# Designing a nanobody against a single-stranded DNA-binding protein

The target was the SSB domain of the single-stranded DNA-binding protein from Rickettsia conorii.

Target sequence: LNKVILIGNVGRDPEMRTTGEGKKIINLSLATTETWKDRITSERKERTEWHRVVIFSEGLVSVVERYVTKGSKLYIEGSLQTRKWNDNSGQEKYTTEVVLQNFNSQL

Starting nanobody, numbered sequentially along the chain: QVQLVESGGGLVQAGGSLRLSCAASGSLSSFYFLGWYRQAPGKQRELVAAILLQITIIYADSVKGRFTLSRDNAKNTVYLQMNSLKPEDTAVYYCNVRSSNEYWGQGTQVTVSS

A model of the two together, with the target as the first chain:
Amino acid sequence: LNKVILIGNVGRDPEMRTTGEGKKIINLSLATTETWKDRITSERKERTEWHRVVIFSEGLVSVVERYVTKGSKLYIEGSLQTRKWNDNSGQEKYTTEVVLQNFNSQL
Amino acid sequence: QVQLVESGGGLVQAGGSLRLSCAASGSLSSFYFLGWYRQAPGKQRELVAAILLQITIIYADSVKGRFTLSRDNAKNTVYLQMNSLKPEDTAVYYCNVRSSNEYWGQGTQVTVSS
Repeated sequence: LNKVILIGNVGRDPEMRTTGEGKKIINLSLATTETWKDRITSERKERTEWHRVVIFSEGLVSVVERYVTKGSKLYIEGSLQTRKWNDNSGQEKYTTEVVLQNFNSQL
Repeated sequence: QVQLVESGGGLVQAGGSLRLSCAASGSLSSFYFLGWYRQAPGKQRELVAAILLQITIIYADSVKGRFTLSRDNAKNTVYLQMNSLKPEDTAVYYCNVRSSNEYWGQGTQVTVSS
């Protein structure tokens, strides 16, 4: 099983991209923030994690492009994928993304 | 097939309130878009309010602060609470949900008299 569920806020306006075959996809930066009170000091603490989200689903792309902006709160379900790429100095780099492939109605 | 049954429309005086309901034959969690459109005579259909990706709620500027979209997952029902109604809110209101397919209700008439 490869499933990721995130609830978070969009960090910047969604970025539309087009593949070499003309297919539209969207890149999102999604922030998840945990807050708690320190048991000893009673100070409010928080931790934010940033997630790379890629949307391939054609129906979702159109809705996200039209209606999602910086600060939008989203619930997403996707899968983890890691891609390899080379930076400007030729070093291999790895980026893990949460990928939304299809949103089927479960018919 | 998903069936949508709208209710709650009618005639109301300006300043009044109505609550529209849209009952779906399937689970609301199956849709990435759940919402209401409206169409007034001689005008194009326009978005009123929607729940996007289960938790993001969007409203048309013309209805912000007056309309509230909500849902009841146990009843598979989406609600549009319409307060401070104006004659310009007069339209047929349509429930719309989207997954791999798009589904529309038959529409319910809302008429706001001055």

All structures and binding outcomes described here were predicted, and none was measured in an experiment.

## CDR2 and the target surface beneath it

The first step, L52A, made the binder far inferior in predicted binding to the running best, then the starting design. Leu52 of the binder's CDR2 had rested against Val63 in a target helix, and with alanine no reliable bound arrangement emerged. Removing three carbons probably left a hydrophobic contact unfilled.

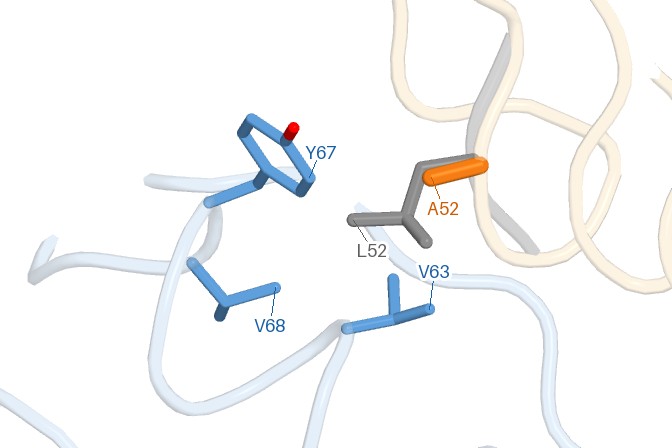
L52A is shown with the old side chain in gray, the new one in orange and target Val63, Tyr67 and Val68 in blue. Only one of the repeated predictions is pictured each time, with dashes for its possible hydrogen bonds; the text follows the consensus of the predictions, so the two can differ.

For I58V, the predicted outcome was a large loss of affinity. Binder Ile58, also in CDR2, had lain against target Tyr67, whereas the valine variant could not be placed with confidence. Valine is only one carbon smaller, and the contacts did not explain so severe a response.

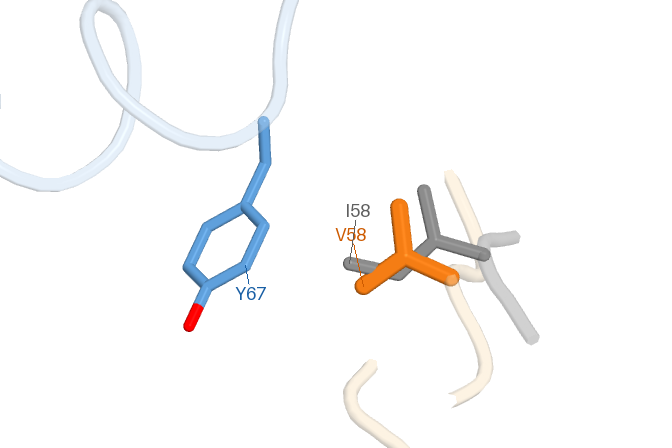
I58V is shown beside target Tyr67.

Relative to the running best, L53S greatly weakened the modelled association. Binder Leu53 had bridged Leu60 in a target helix and Leu74 in a target strand; with serine there was no dependable complex. A small polar group was presumably a poor partner for two leucines.

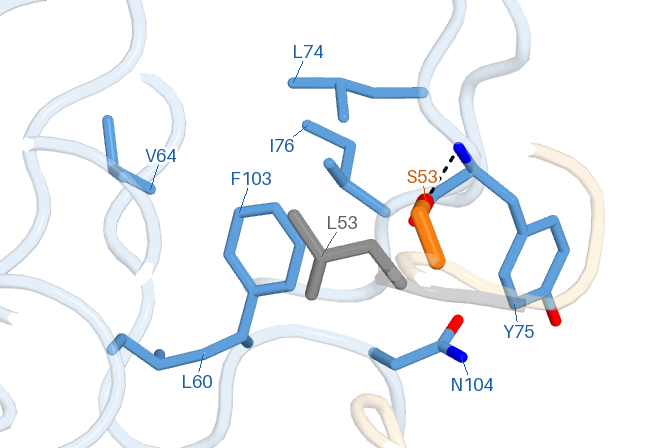
L53S appears with target residues including Leu60, Leu74 and Phe103.

With I55S applied, predicted binding was sharply reduced. Binder Ile55 had lain along the target strand at Lys73, Leu74 and Tyr75, and the serine variant found no convincing placement. The strand seemed to call for nonpolar bulk, against which even lysine can pack through its hydrocarbon stem.

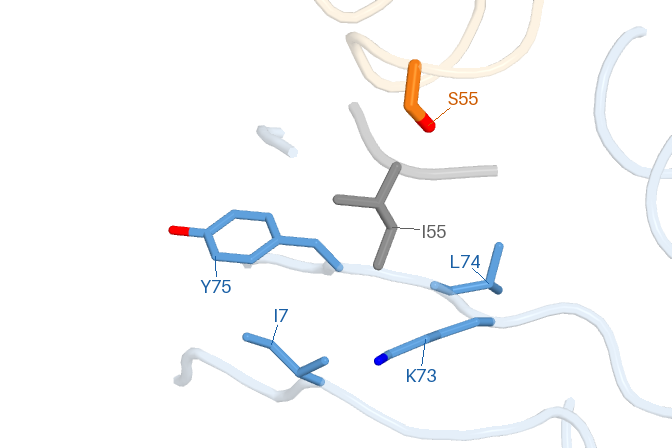
I55S is drawn with target Ile7, Lys73, Leu74 and Tyr75.

In predicted binding, Q54W left the binder about on par with the running best, and it was not kept. At this CDR2 position, tryptophan leaned on target Tyr75 as glutamine had, while binder Tyr32 lost its contact with target Val63. The site apparently had room for a large ring but drew no net benefit from it.

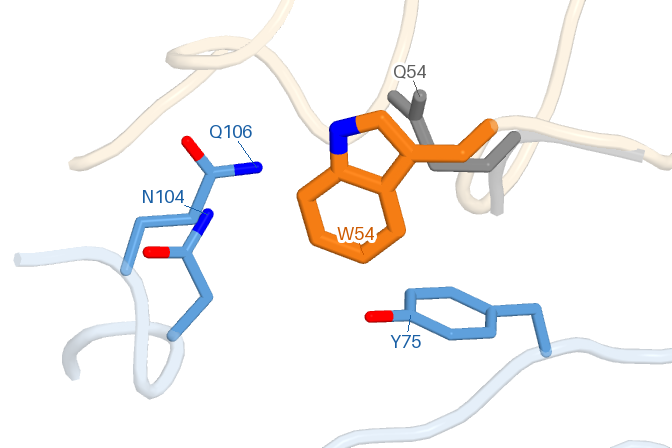
Q54W is shown near target Tyr75, Asn104 and Gln106.

## CDR1 and the region around target Phe103

The computed result of F31I was a loss of affinity. Phe31 in the binder's CDR1 had only grazed Phe103 in a target loop, and isoleucine made no lasting contact. The ring may have mattered through that light touch or by shaping CDR1; the contacts did not settle which.

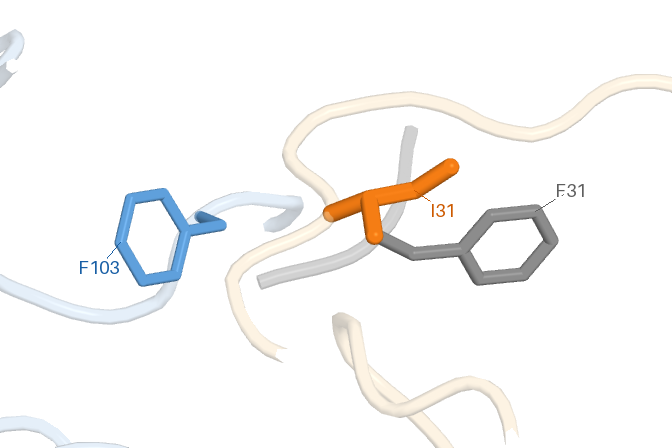
F31I is drawn beside target Phe103.

Compared with the running best, Y32L weakened the predicted association. Binder Tyr32 had covered target Gly59, Leu60, Val63 and Phe103, of which leucine retained only Leu60. The binder shifted, and its Leu53 came away from target Leu60.

CDR3 gained contacts instead: binder Arg98 hydrogen-bonded to the backbone of target Gly59, the backbone of binder Ser99 bonded to target Ser57, and binder Ser100 met target Asn102. These apparently could not replace a broad ring spanning helix and loop.

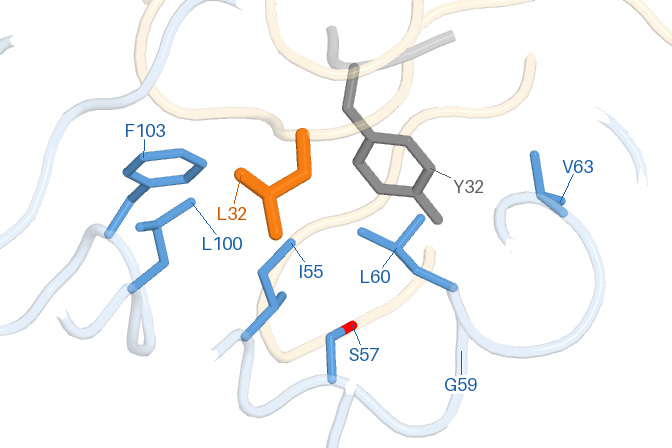
Y32L appears with target residues including Ser57, Gly59, Leu60, Val63 and Phe103.

## CDR2 at the target helix and CDR3 at the edge

With L52T in place, modelled binding was greatly reduced. Binder Leu52 had contacted target Val63, but the threonine variant yielded no trustworthy complex. Like alanine, threonine probably offered too little hydrocarbon, and it also brought a hydroxyl to a nonpolar contact.

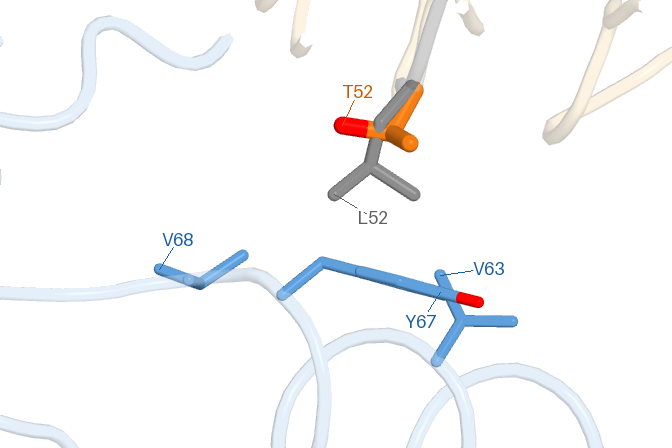
L52T, laid onto the earlier design's pose, is shown with target Val63, Tyr67 and Val68.

S99M made the binder inferior to the running best in predicted binding. Ser99 in the binder's CDR3 had made no persistent contact, and methionine just brushed target Phe103. That marginal touch did not explain the decline.

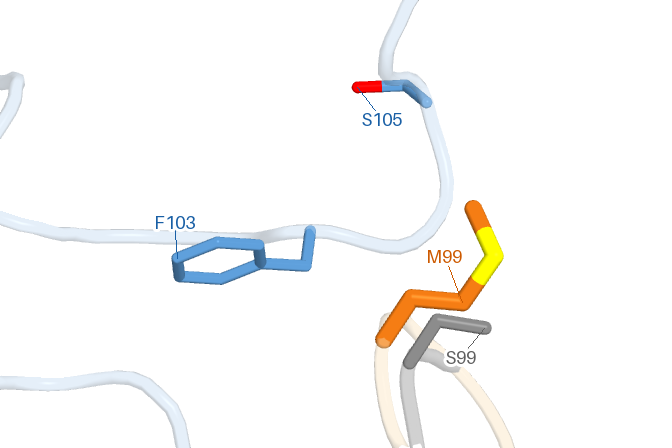
S99M is drawn near target Phe103 and Ser105.

For L52I, the predicted outcome was a gain of affinity, and this variant replaced the starting design as the running best. Binder Ile52 kept the contact with target Val63 and also reached Tyr67, while binder Tyr32 gained a hydrogen bond to the backbone of target Leu60. Isoleucine has leucine's size but branches nearer the backbone. Together with the alanine and threonine results, this suggested that position 52 needed hydrophobic bulk, with shape refining the fit.

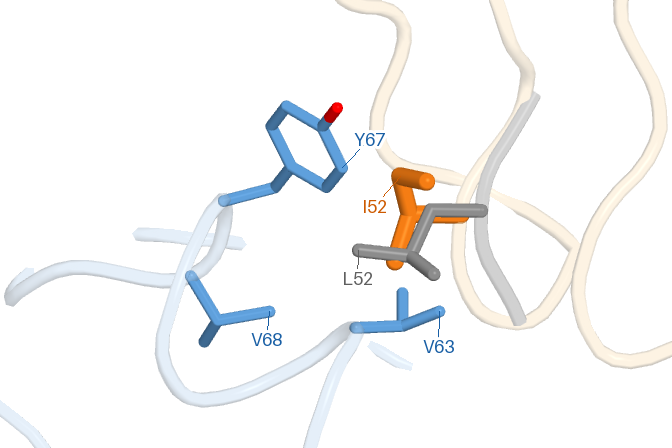
L52I is shown with target Val63, Tyr67 and Val68.

## Along the target helix, from Gly59 to Tyr67

Relative to the running best, which now carried L52I, Y32P severely weakened the computed association. Binder Tyr32 had supplied packing against target Gly59, Leu60, Val63 and Phe103, plus the hydrogen bond to Leu60; with proline, no credible binding mode remained. Proline lacks the aromatic surface and may also have distorted CDR1.

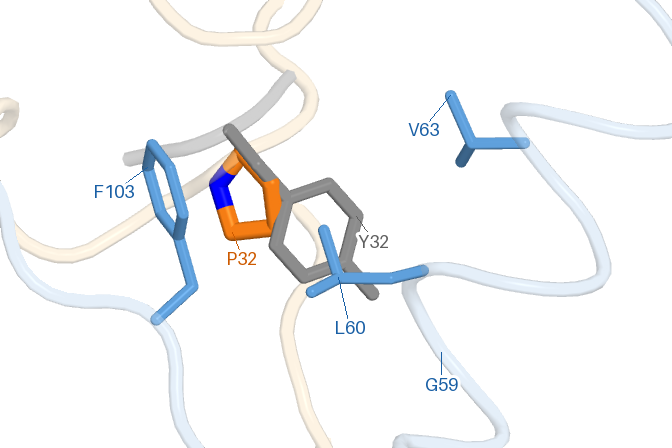
Y32P appears with target Gly59, Leu60, Val63 and Phe103.

With I58T applied, predicted binding was enhanced, and the change joined L52I in the running best. Binder Thr58 sat against target Tyr67 as isoleucine had, while binder Tyr32 lost its hydrogen bond to target Leu60, so the contacts did not explain the gain. Smaller size alone was an unlikely reason, since the similarly sized valine had fared badly. The hydroxyl may have suited this site, but valine had been tried alongside Leu52 and threonine alongside Ile52, which clouded the comparison.

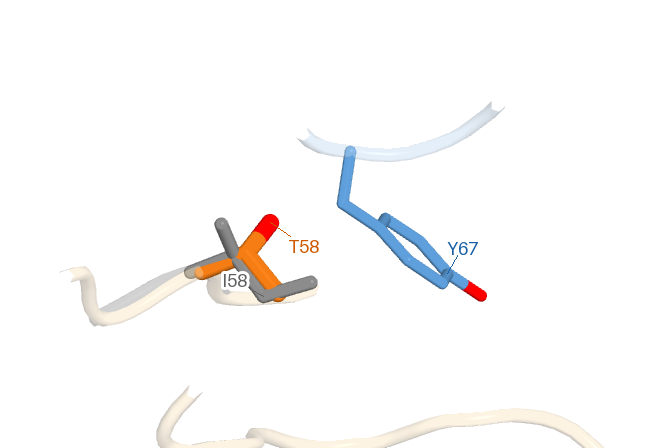
I58T is drawn beside target Tyr67.

In terms of modelled binding, Y32F made the binder inferior to the running best. Phenylalanine touched the same target residues as tyrosine: Gly59, Leu60, Val63 and Phe103. The comparison pointed to a role for the hydroxyl, although Tyr32 showed no hydrogen bond to the target in the running best, leaving that role unexplained.

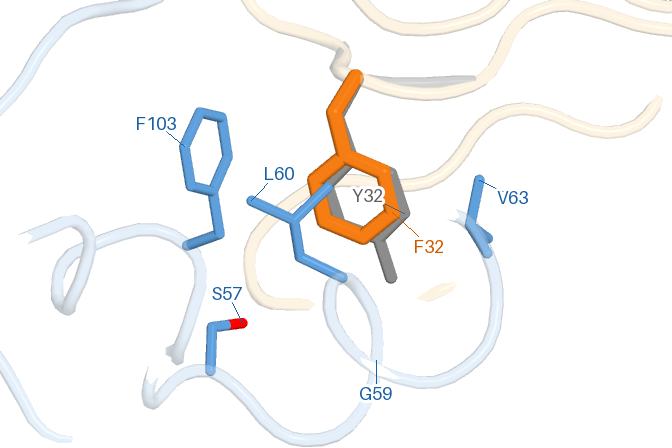
Y32F is shown with target Ser57, Gly59, Leu60, Val63 and Phe103.

## CDR3 and CDR1 beside the target loop

The prediction for S100Q was essentially no change in affinity, and the running best stood. Ser100 in the binder's CDR3 had no stable target partner, and the longer glutamine only skimmed target Asn104. So light a polar contact probably offered little over contact with water.

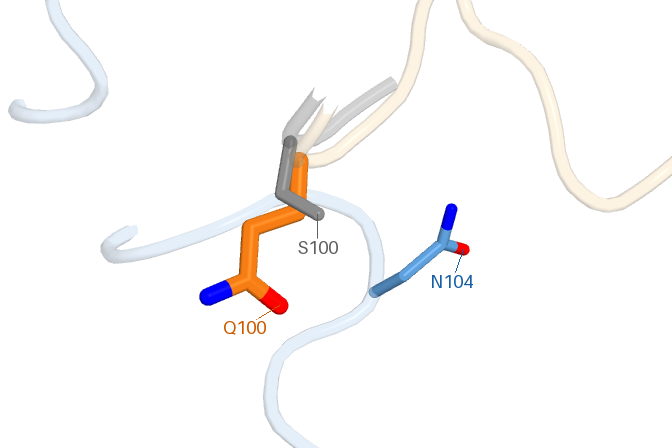
S100Q appears beside target Asn104.

Against the running best, Y32N greatly weakened the predicted association. Where binder Tyr32 had spanned the target helix and Phe103, asparagine gave no reliable complex. A polar group without the ring was apparently insufficient, and even the ring without its hydroxyl had fallen short of tyrosine.

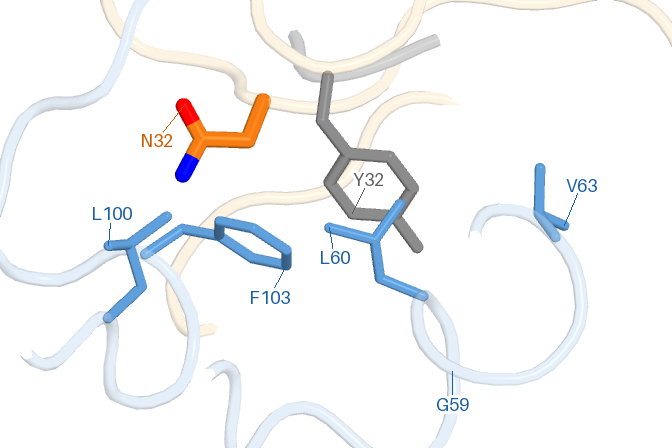
Y32N is drawn with target Gly59, Leu60, Val63, Leu100 and Phe103.

With S100D applied, computed binding was roughly maintained, and the change was not carried forward. Unlike serine, binder Asp100 hydrogen-bonded to the backbone of target Phe103 through both its backbone and its side chain. Binder Tyr32 also regained its bond to the backbone of target Leu60. The cost of stripping water from these polar groups may have offset the new bonds.

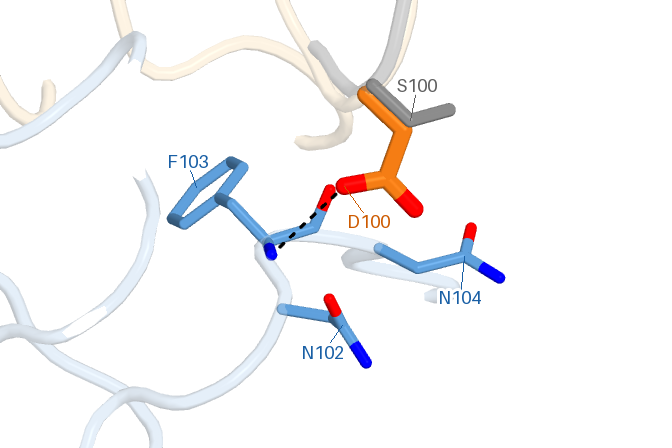
S100D is shown with target Asn102, Phe103 and Asn104.

## The interface as a whole

The best design overall carried L52I+I58T. Its predicted binding was far better than that of the starting design, although confidence in the modelled interface was moderate.

Final sequence: QVQLVESGGGLVQAGGSLRLSCAASGSLSSFYFLGWYRQAPGKQRELVAAIILQITITYADSVKGRFTLSRDNAKNTVYLQMNSLKPEDTAVYYCNVRSSNEYWGQGTQVTVSS

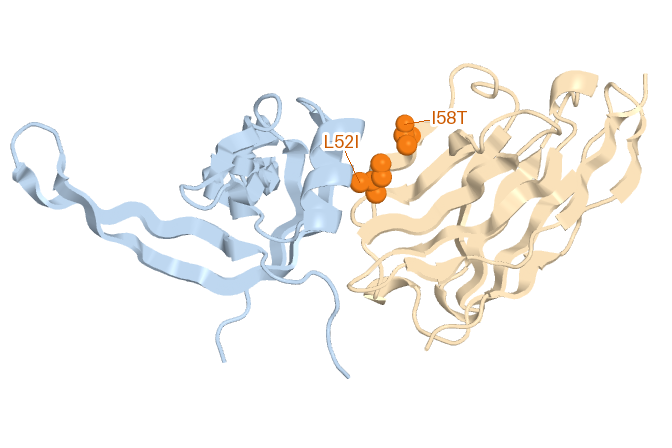
The whole final complex is shown with the target in pale blue, the binder in pale orange and the side chains of L52I+I58T as orange spheres.

The predictions favored a binder that covered the target's helical Leu60, Val63 and Tyr67 with nonpolar surface and ran CDR2 along the strand from Lys73 to Tyr75. In the final model, binder Leu53 and Thr56 formed backbone hydrogen bonds with target Tyr75 and Lys73, respectively. Binder Phe33 rested on target Val63 and framework Leu47 on target Tyr67, though neither was varied.

Among the binder side chains tried, the predictions preferred tyrosine at 32, phenylalanine at 31, isoleucine at 52, the hydrophobic Leu53 and Ile55, and threonine at 58 alongside Ile52. Position 54 tolerated tryptophan and position 100 tolerated glutamine or aspartate, without benefit. The changes to avoid, by the same predictions, were small or polar residues at 52, 53 and 55, replacements of Tyr32, isoleucine at 31, methionine at 99 and, at least alongside Leu52, valine at 58.